Side-chain changes in a minibinder against a DUF6950 domain-containing protein

The site on this DUF6950 domain-containing protein posed a mixed chemical problem. A strand offered backbone groups for hydrogen bonding, nonpolar side chains lay along and beside it, and the surrounding loops carried charged residues, notably arginines. A binder had to cover the nonpolar surface without leaving polar groups stripped of both water and partners. All structures and effects on binding described here came from a structure prediction model, and none was measured in the laboratory.

Target sequence: MDIKGFLSLPHRFRWGGVGGDDCKTFPATWMQYAIGIDPAAGLRGTYSTRAGAHAILDTAGGSLAFMSGKLAPHGCRRVDAPQDGDIGLVRMLAGETYGEVRLTEVGAVRFGPLWASIAPRGVVACRAEAVAIWRLPS

Starting minibinder, 77 residues: SDEEMVILFDLVADLGDEYNASFFITQQGEQSTRIPAKDKETAKKYEKEVKKEYPDYEYKVELDFGGWYLYIYPKKN

In silico complex, binder last:
Amino acid sequence: MDIKGFLSLPHRFRWGGVGGDDCKTFPATWMQYAIGIDPAAGLRGTYSTRAGAHAILDTAGGSLAFMSGKLAPHGCRRVDAPQDGDIGLVRMLAGETYGEVRLTEVGAVRFGPLWASIAPRGVVACRAEAVAIWRLPS
Amino acid sequence: SDEEMVILFDLVADLGDEYNASFFITQQGEQSTRIPAKDKETAKKYEKEVKKEYPDYEYKVELDFGGWYLYIYPKKN
Repeated sequence: MDIKGFLSLPHRFRWGGVGGDDCKTFPATWMQYAIGIDPAAGLRGTYSTRAGAHAILDTAGGSLAFMSGKLAPHGCRRVDAPQDGDIGLVRMLAGETYGEVRLTEVGAVRFGPLWASIAPRGVVACRAEAVAIWRLPS
Repeated sequence: SDEEMVILFDLVADLGDEYNASFFITQQGEQSTRIPAKDKETAKKYEKEVKKEYPDYEYKVELDFGGWYLYIYPKKN
């Protein structure tokens, strides 16, 4: 259950979260690493594109509804302040092109003062506004 | 290394609000703190500013996928 060790692994970006992760499956992979439960198990491989990922979020009613629906059944609880290993829905600058940089809601994991998520070129961590924070069951 | 990650995370925390700094690790494991810039000259300007406060780092301005960045690495010993 070592968040620093998890972040040090050679993470690969893959839409759909098979053989890698996108920003929706990355926190699920952390949860699987930490406690052996993959809240995204039924989702992995059901899409393989950015558009497919957005369609899943739209069907769920947005990122918050999506993450709540995936995490709550496994005993994750909402918290007001982050601790290491928490899962968050956070607003991070996304887009690797300068003119396309914008705040986007992404799934992330907490370590130290930062939220970490995965992007096409690698893992990115920064300060970010948290929309919601979940603590893994003990 | 784990120590380098902590150093770079702390640097992001110090710079983040002013420079939109982030920690970045590639698929090959290269770790950095990085700052986005609208062009090369802006990235060089940021290098001058940041280096004054944080002289004990290595700096590299690069055009990368998604734009110009100032990359900051711990010094090798």

In the starting complex, Phe23 and Ile25 in the binder's first strand formed backbone hydrogen bonds with target Ala125 and Val123, while its first helix lay across target residues including Leu7, Phe111 and Leu114. Each variant was compared with the parent sequence, meaning the best design up to that point.

1. Gly67Ile added a branched side chain to the binder's fourth strand, where glycine had only grazed target Thr97. The variant was a better predicted binder and became the parent sequence. Ile67 rested against target Thr97 and Tyr98, probably covering nonpolar parts of those residues that glycine could not reach.

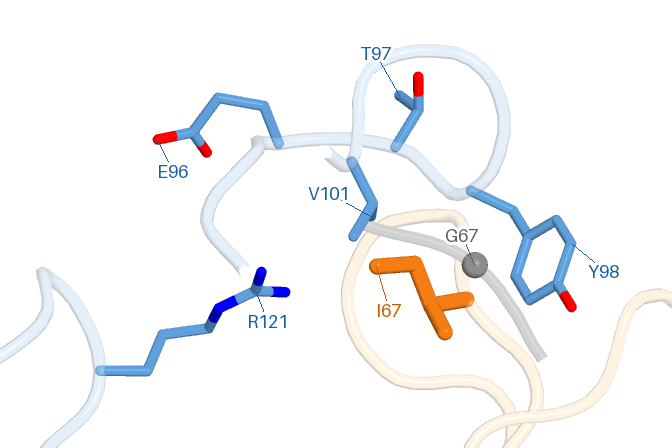
Gly67Ile near target Thr97 and Tyr98, with the old residue in gray, the new side chain in orange and target residues in blue. Dashes in these pictures mark polar contacts in a single prediction; only those that persist from model to model count as bonds in the text.

2. Phe65Gln replaced an aromatic residue in a binder loop that lay against target Arg121. Predicted affinity was essentially unchanged, and the parent sequence was retained. Glutamine also lay against Arg121, suggesting that this contact did not require a ring.

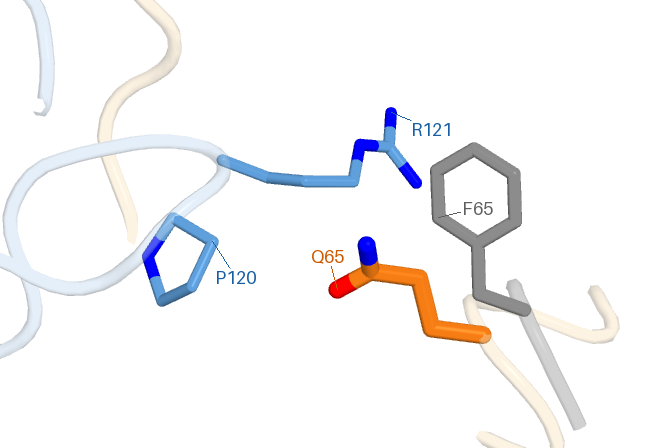
Phe65Gln beside target Pro120 and Arg121.

3. Phe23Leu/Lys38Phe changed the binder strand residue that paired with and covered target Ala125, along with a loop lysine that touched target Tyr98. The modelled interface deteriorated. Leu23 kept the backbone hydrogen bond but lost the side-chain contact with Ala125, Phe38 found no lasting partner, and contacts along the binder helix shifted. Reduced packing at either changed position could have been responsible.

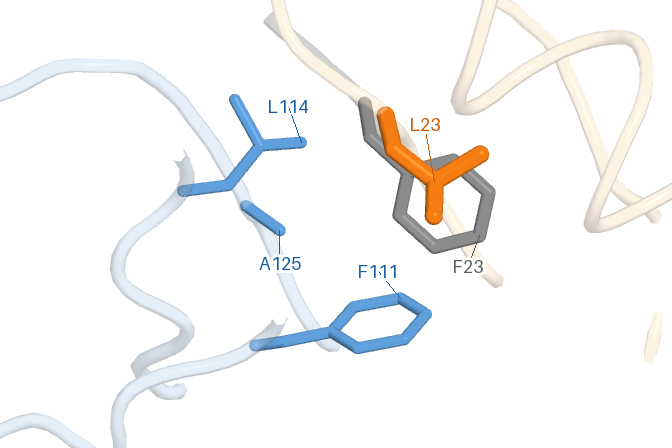
Phe23Leu with target Phe111, Leu114 and Ala125.

4. Thr26Trp placed a bulky ring in the binder's first strand, where threonine had made marginal contact with target Arg121. The result was a large predicted loss. Trp26 lay against Arg121 and neighbouring residues gained contacts, but binder Met5 lost target Leu7 and Ser8, and binder Phe9 lost target Ala125. Accommodating the indole may have shifted the binder into a less favourable position overall.

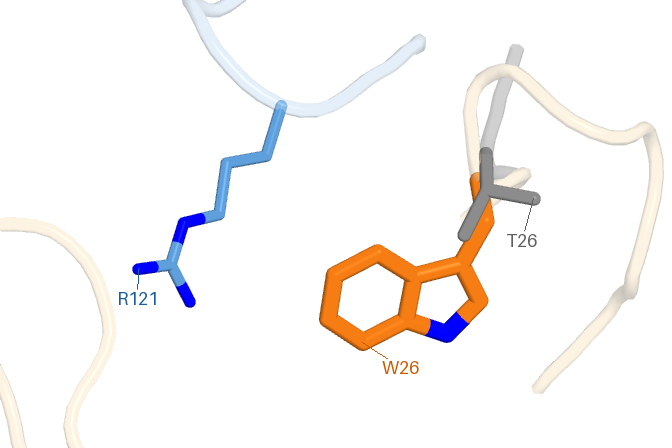
Thr26Trp next to target Arg121.

5. Phe24Tyr/Ile67Lys altered the binder ring that covered target Arg121, Gly122 and Val124, together with the isoleucine on target Thr97 and Tyr98. This variant was expected to be a much weaker binder. Tyr24 preserved the ring's contacts and added a hydrogen bond to the Arg121 backbone, whereas Lys67 left Thr97 and Tyr98 for target Val101. The lost nonpolar contact at position 67 seemed the likelier cause, although neither change was tested alone.

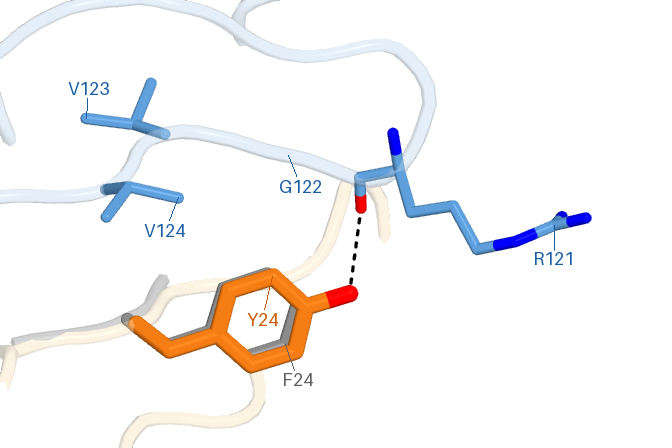
Phe24Tyr alongside target Arg121, Gly122, Val123 and Val124.

6. Met5Gln introduced an amide into the binder's first helix, where methionine touched target Lys4, Leu7, Ser8 and Phe111. Predicted affinity was much lower. Gln5 retained only Lys4, and binder Asp2, Phe9 and Ala13 also lost contacts. Glutamine is similar to methionine in length but far more polar, and it was probably a poor match for the leucine and phenylalanine on this part of the target.

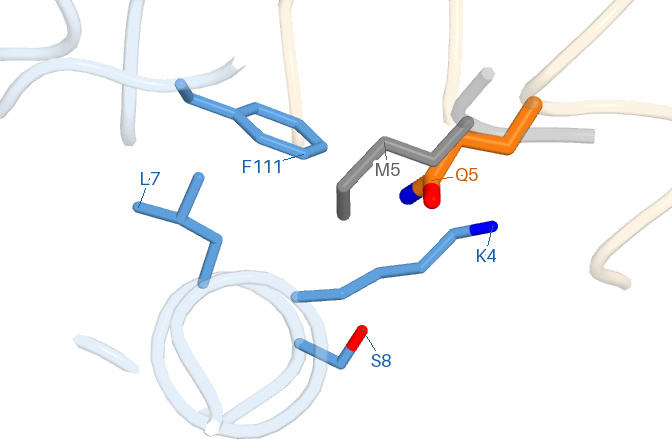
Met5Gln among target Lys4, Leu7, Ser8 and Phe111.

7. Val6Tyr enlarged the next residue of the binder helix, which touched target Phe111. The variant was a poorer predicted binder. Tyr6 kept that contact and hydrogen-bonded to target Lys4, which also formed a salt bridge with binder Asp2. However, binder Met5 and Phe9 lost some packing, so the larger ring may have displaced the helix at a cost that the new polar bonds did not repay.

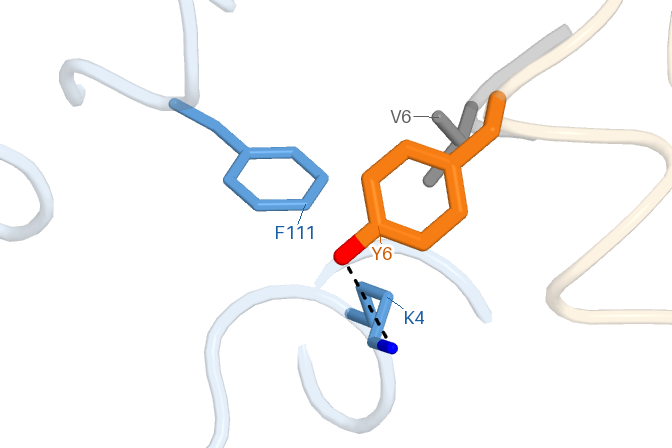
Val6Tyr with target Lys4 and Phe111.

8. Arg34Ile/Ile67His changed a residue of the binder's second strand that skimmed target Val124, and the isoleucine against target Thr97 and Tyr98. The modelled interface deteriorated sharply. Ile34 made no consistent contact, His67 only brushed target Thr97, Tyr98 and Gly99, and binder Lys38 lost Tyr98. The flat, polar imidazole probably fitted less well than isoleucine, though removing the arginine may also have contributed.

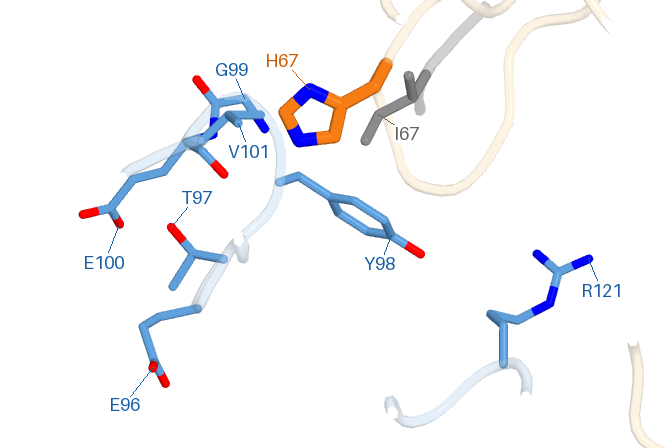
Ile67His near target Thr97, Tyr98, Gly99 and Val101.

9. Ile67Glu put a carboxylate in place of the binder's hydrocarbon contact with target Thr97 and Tyr98. A large predicted loss followed. Glu67 made only a glancing contact with target Val101, and binder Asn20, Gln27 and Lys38 lost contacts as well. This single change supported the inference that the patch favoured a nonpolar partner, since a charged group is costly to remove from water.

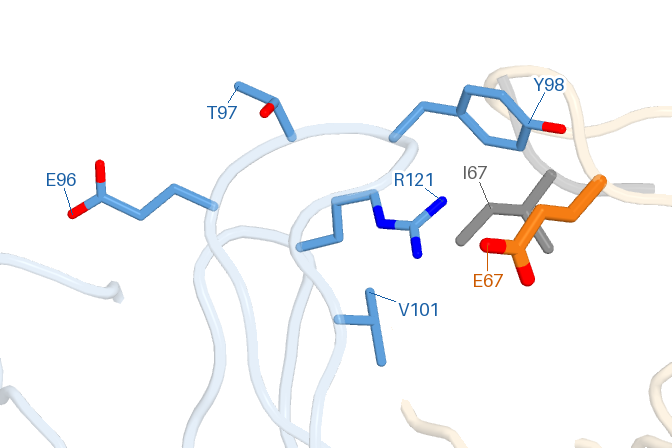
Ile67Glu with target Glu96, Thr97, Tyr98 and Val101.

10. Phe65Asn substituted a short amide for the binder loop ring beside target Arg121. Predicted affinity stayed about the same, and the change was not carried forward. Asn65 still reached Arg121, as glutamine had, which suggested that this position tolerated differences in both size and polarity.

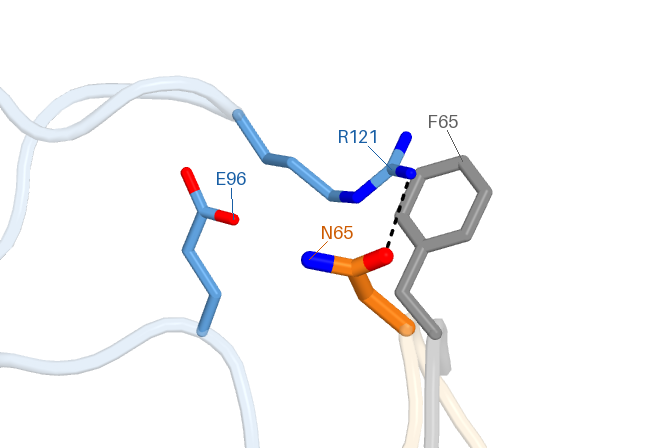
Phe65Asn beside target Glu96 and Arg121.

11. Ala13Lys lengthened a small residue of the binder helix that sat against target Pro113. The variant was a far poorer predicted binder. Lys13 still touched Pro113, so the contacts did not explain the result. Crowding, or repulsion from nearby target Arg127, was a possible cause.

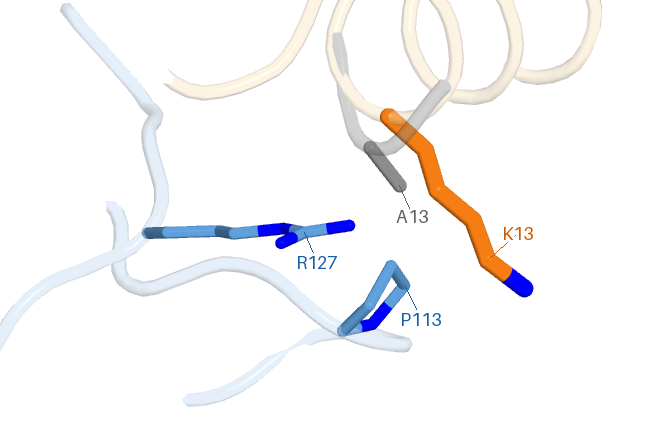
Ala13Lys near target Pro113 and Arg127.

12. Phe24Ile/Gln27Lys replaced the binder ring over target Arg121, Gly122 and Val124, and a loop glutamine against target Pro10 and Arg12. Predicted affinity was lower. Ile24 kept only Val124, Lys27 scarcely reached the target, and binder Arg34 came close to the like charge of target Arg121. Lost packing and added positive charge near the target's arginines were both plausible reasons.

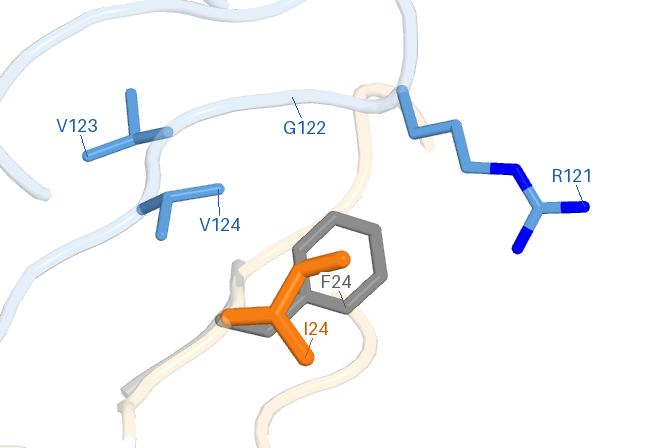
Phe24Ile with target Arg121, Gly122, Val123 and Val124.

13. Gln27Ile/Pro36Gln changed the same binder glutamine on target Pro10 and Arg12, and a second-strand proline in slight contact with target Tyr98. The variant was expected to be a weaker binder. Ile27 kept the glutamine's partners and Gln36 lay more fully against Tyr98, while binder Asn20 lost target Leu93. These contacts offered no clear explanation, and the effects of the two changes could not be separated.

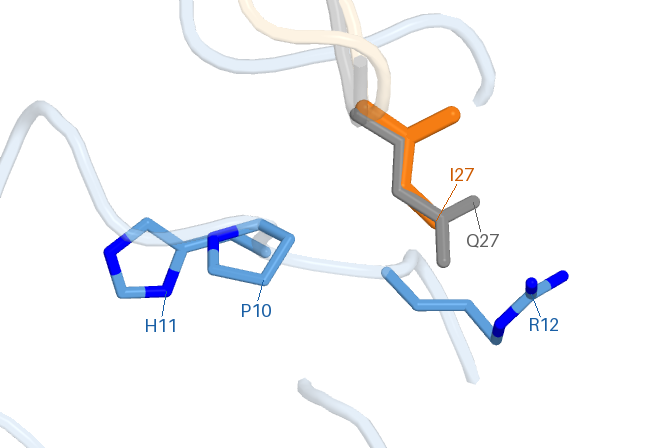
Gln27Ile beside target Pro10, His11 and Arg12.

14. Phe9Arg placed a charged side chain in the binder helix, where phenylalanine touched target Phe111, Leu114 and Ala125. The result was a large predicted gain, and the variant became the parent sequence. Arg9 kept Phe111 and Leu114 and, in place of Ala125, reached target Gly112 and Pro113. Binder Phe23 gained target Phe111 and binder Ile25 moved its packing from target Val123 to Leu7, while binder Met5 lost target Leu7 and Ser8. Arginine's long aliphatic stem may have followed the target loop better than a rigid ring, leaving its charged tip solvated.

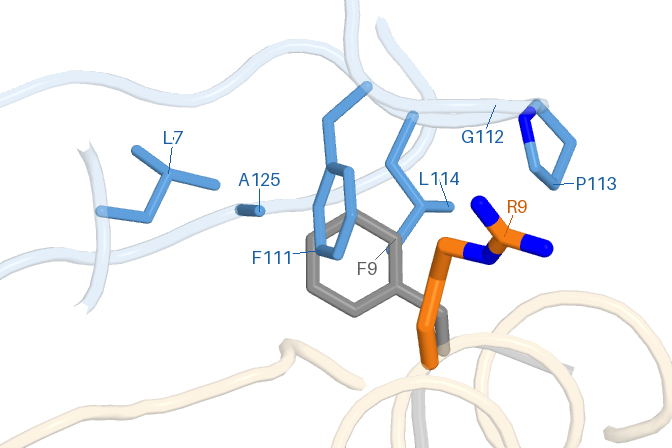
Phe9Arg among target Phe111, Gly112, Pro113 and Leu114.

15. Ser22Ala/Phe24Ile altered the binder's first strand, where serine lightly touched target Val124, Ala125 and Cys126, and phenylalanine covered target Arg121, Gly122 and Val124. There was no appreciable predicted gain or loss, so the parent sequence stood. Ala22 remained peripheral, and Ile24 again kept only Val124. The ring thus appeared dispensable in this setting, which hinted that Gln27Lys had mattered in variant 12, although the different parent and the accompanying alanine left this uncertain.

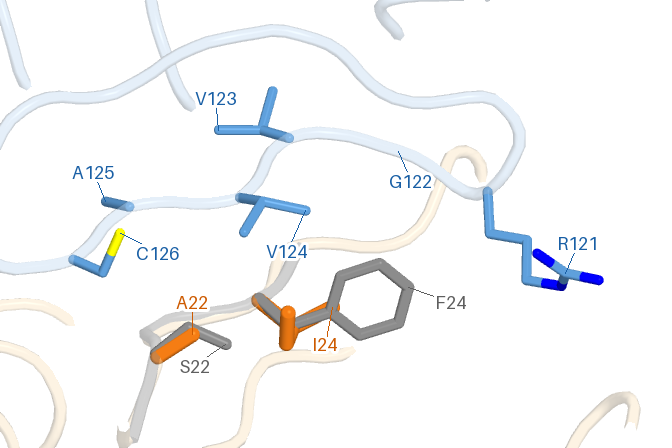
Ser22Ala/Phe24Ile along the target segment from Arg121 to Cys126.

16. Val12Ala/Thr26Asn shortened a binder helix residue against target Leu114 and changed the strand residue that grazed target Arg121. The modelled interface improved, and both changes entered the parent sequence. Ala12 and Asn26 made only faint contact with those respective partners, but binder Ile25 regained its packing against target Val123. The pair may have let the strands settle together more closely, though neither change could be credited individually.

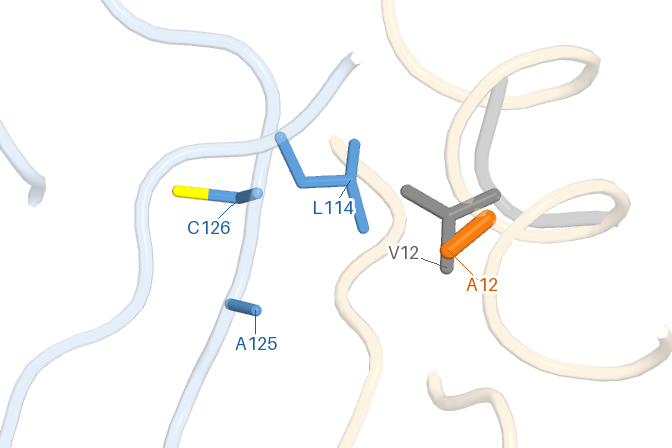
Val12Ala near target Leu114, Ala125 and Cys126.

17. Gly66Val added a side chain to a binder loop residue at the fringe of target Thr97 and Tyr98. Predicted affinity was little altered, and the parent sequence was kept. Val66 met target Glu96 and binder Asp64 formed a salt bridge with target Arg121, but binder Ile67 lost Thr97 and Tyr98. The new interactions appeared roughly to offset those given up.

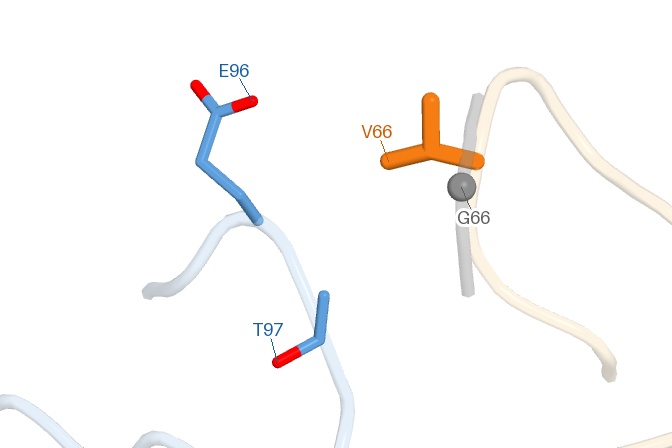
Gly66Val beside target Glu96 and Thr97.

The best design overall was variant 16, which carried Phe9Arg/Val12Ala/Thr26Asn/Gly67Ile. It was a far better predicted binder than the starting sequence, and its interface was modelled with confidence.

Final sequence: SDEEMVILRDLAADLGDEYNASFFINQQGEQSTRIPAKDKETAKKYEKEVKKEYPDYEYKVELDFGIWYLYIYPKKN

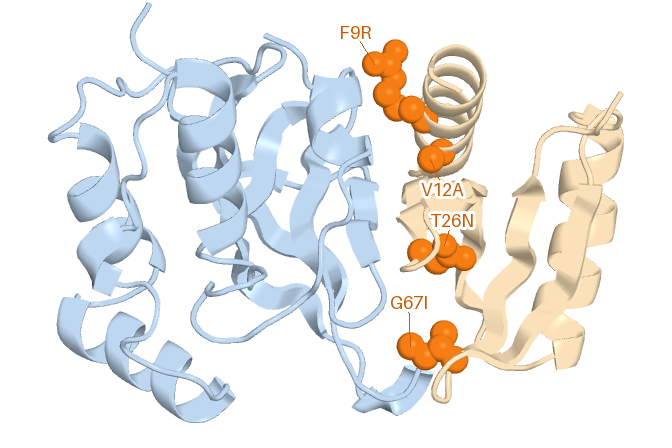
The whole final complex, with the target in pale blue, the binder in pale orange and the side chains that differ from the start as orange spheres.

Taken together, the predictions favoured a paired strand supported by side-chain packing on either side. Binder Phe23 and Ile25 hydrogen-bonded through the backbone to target Ala125 and Val123, and their nonpolar side chains also reached target Phe111 and Leu7. Binder position 24 covered target Val124, with phenylalanine or, in one setting, isoleucine. In the binder helix, the preferred residues were methionine at position 5, arginine at position 9 along target Phe111 to Leu114, and alanine at position 13 against target Pro113. Isoleucine was favoured at binder position 67, against target Thr97 and Tyr98. Binder Ala12 and Asn26 were favoured as a pair, while position 65 accepted either a ring or an amide.

The predictions disfavoured charged or polar replacements for binder Ile67, glutamine at position 5, lysine at position 13, and large aromatic residues at positions 6 and 26. Replacing binder Phe23, Gln27 or Lys38 also accompanied predicted losses, although these were tested only alongside other changes. An added hydrogen bond or salt bridge brought no predicted gain in the variants where nonpolar packing was lost elsewhere.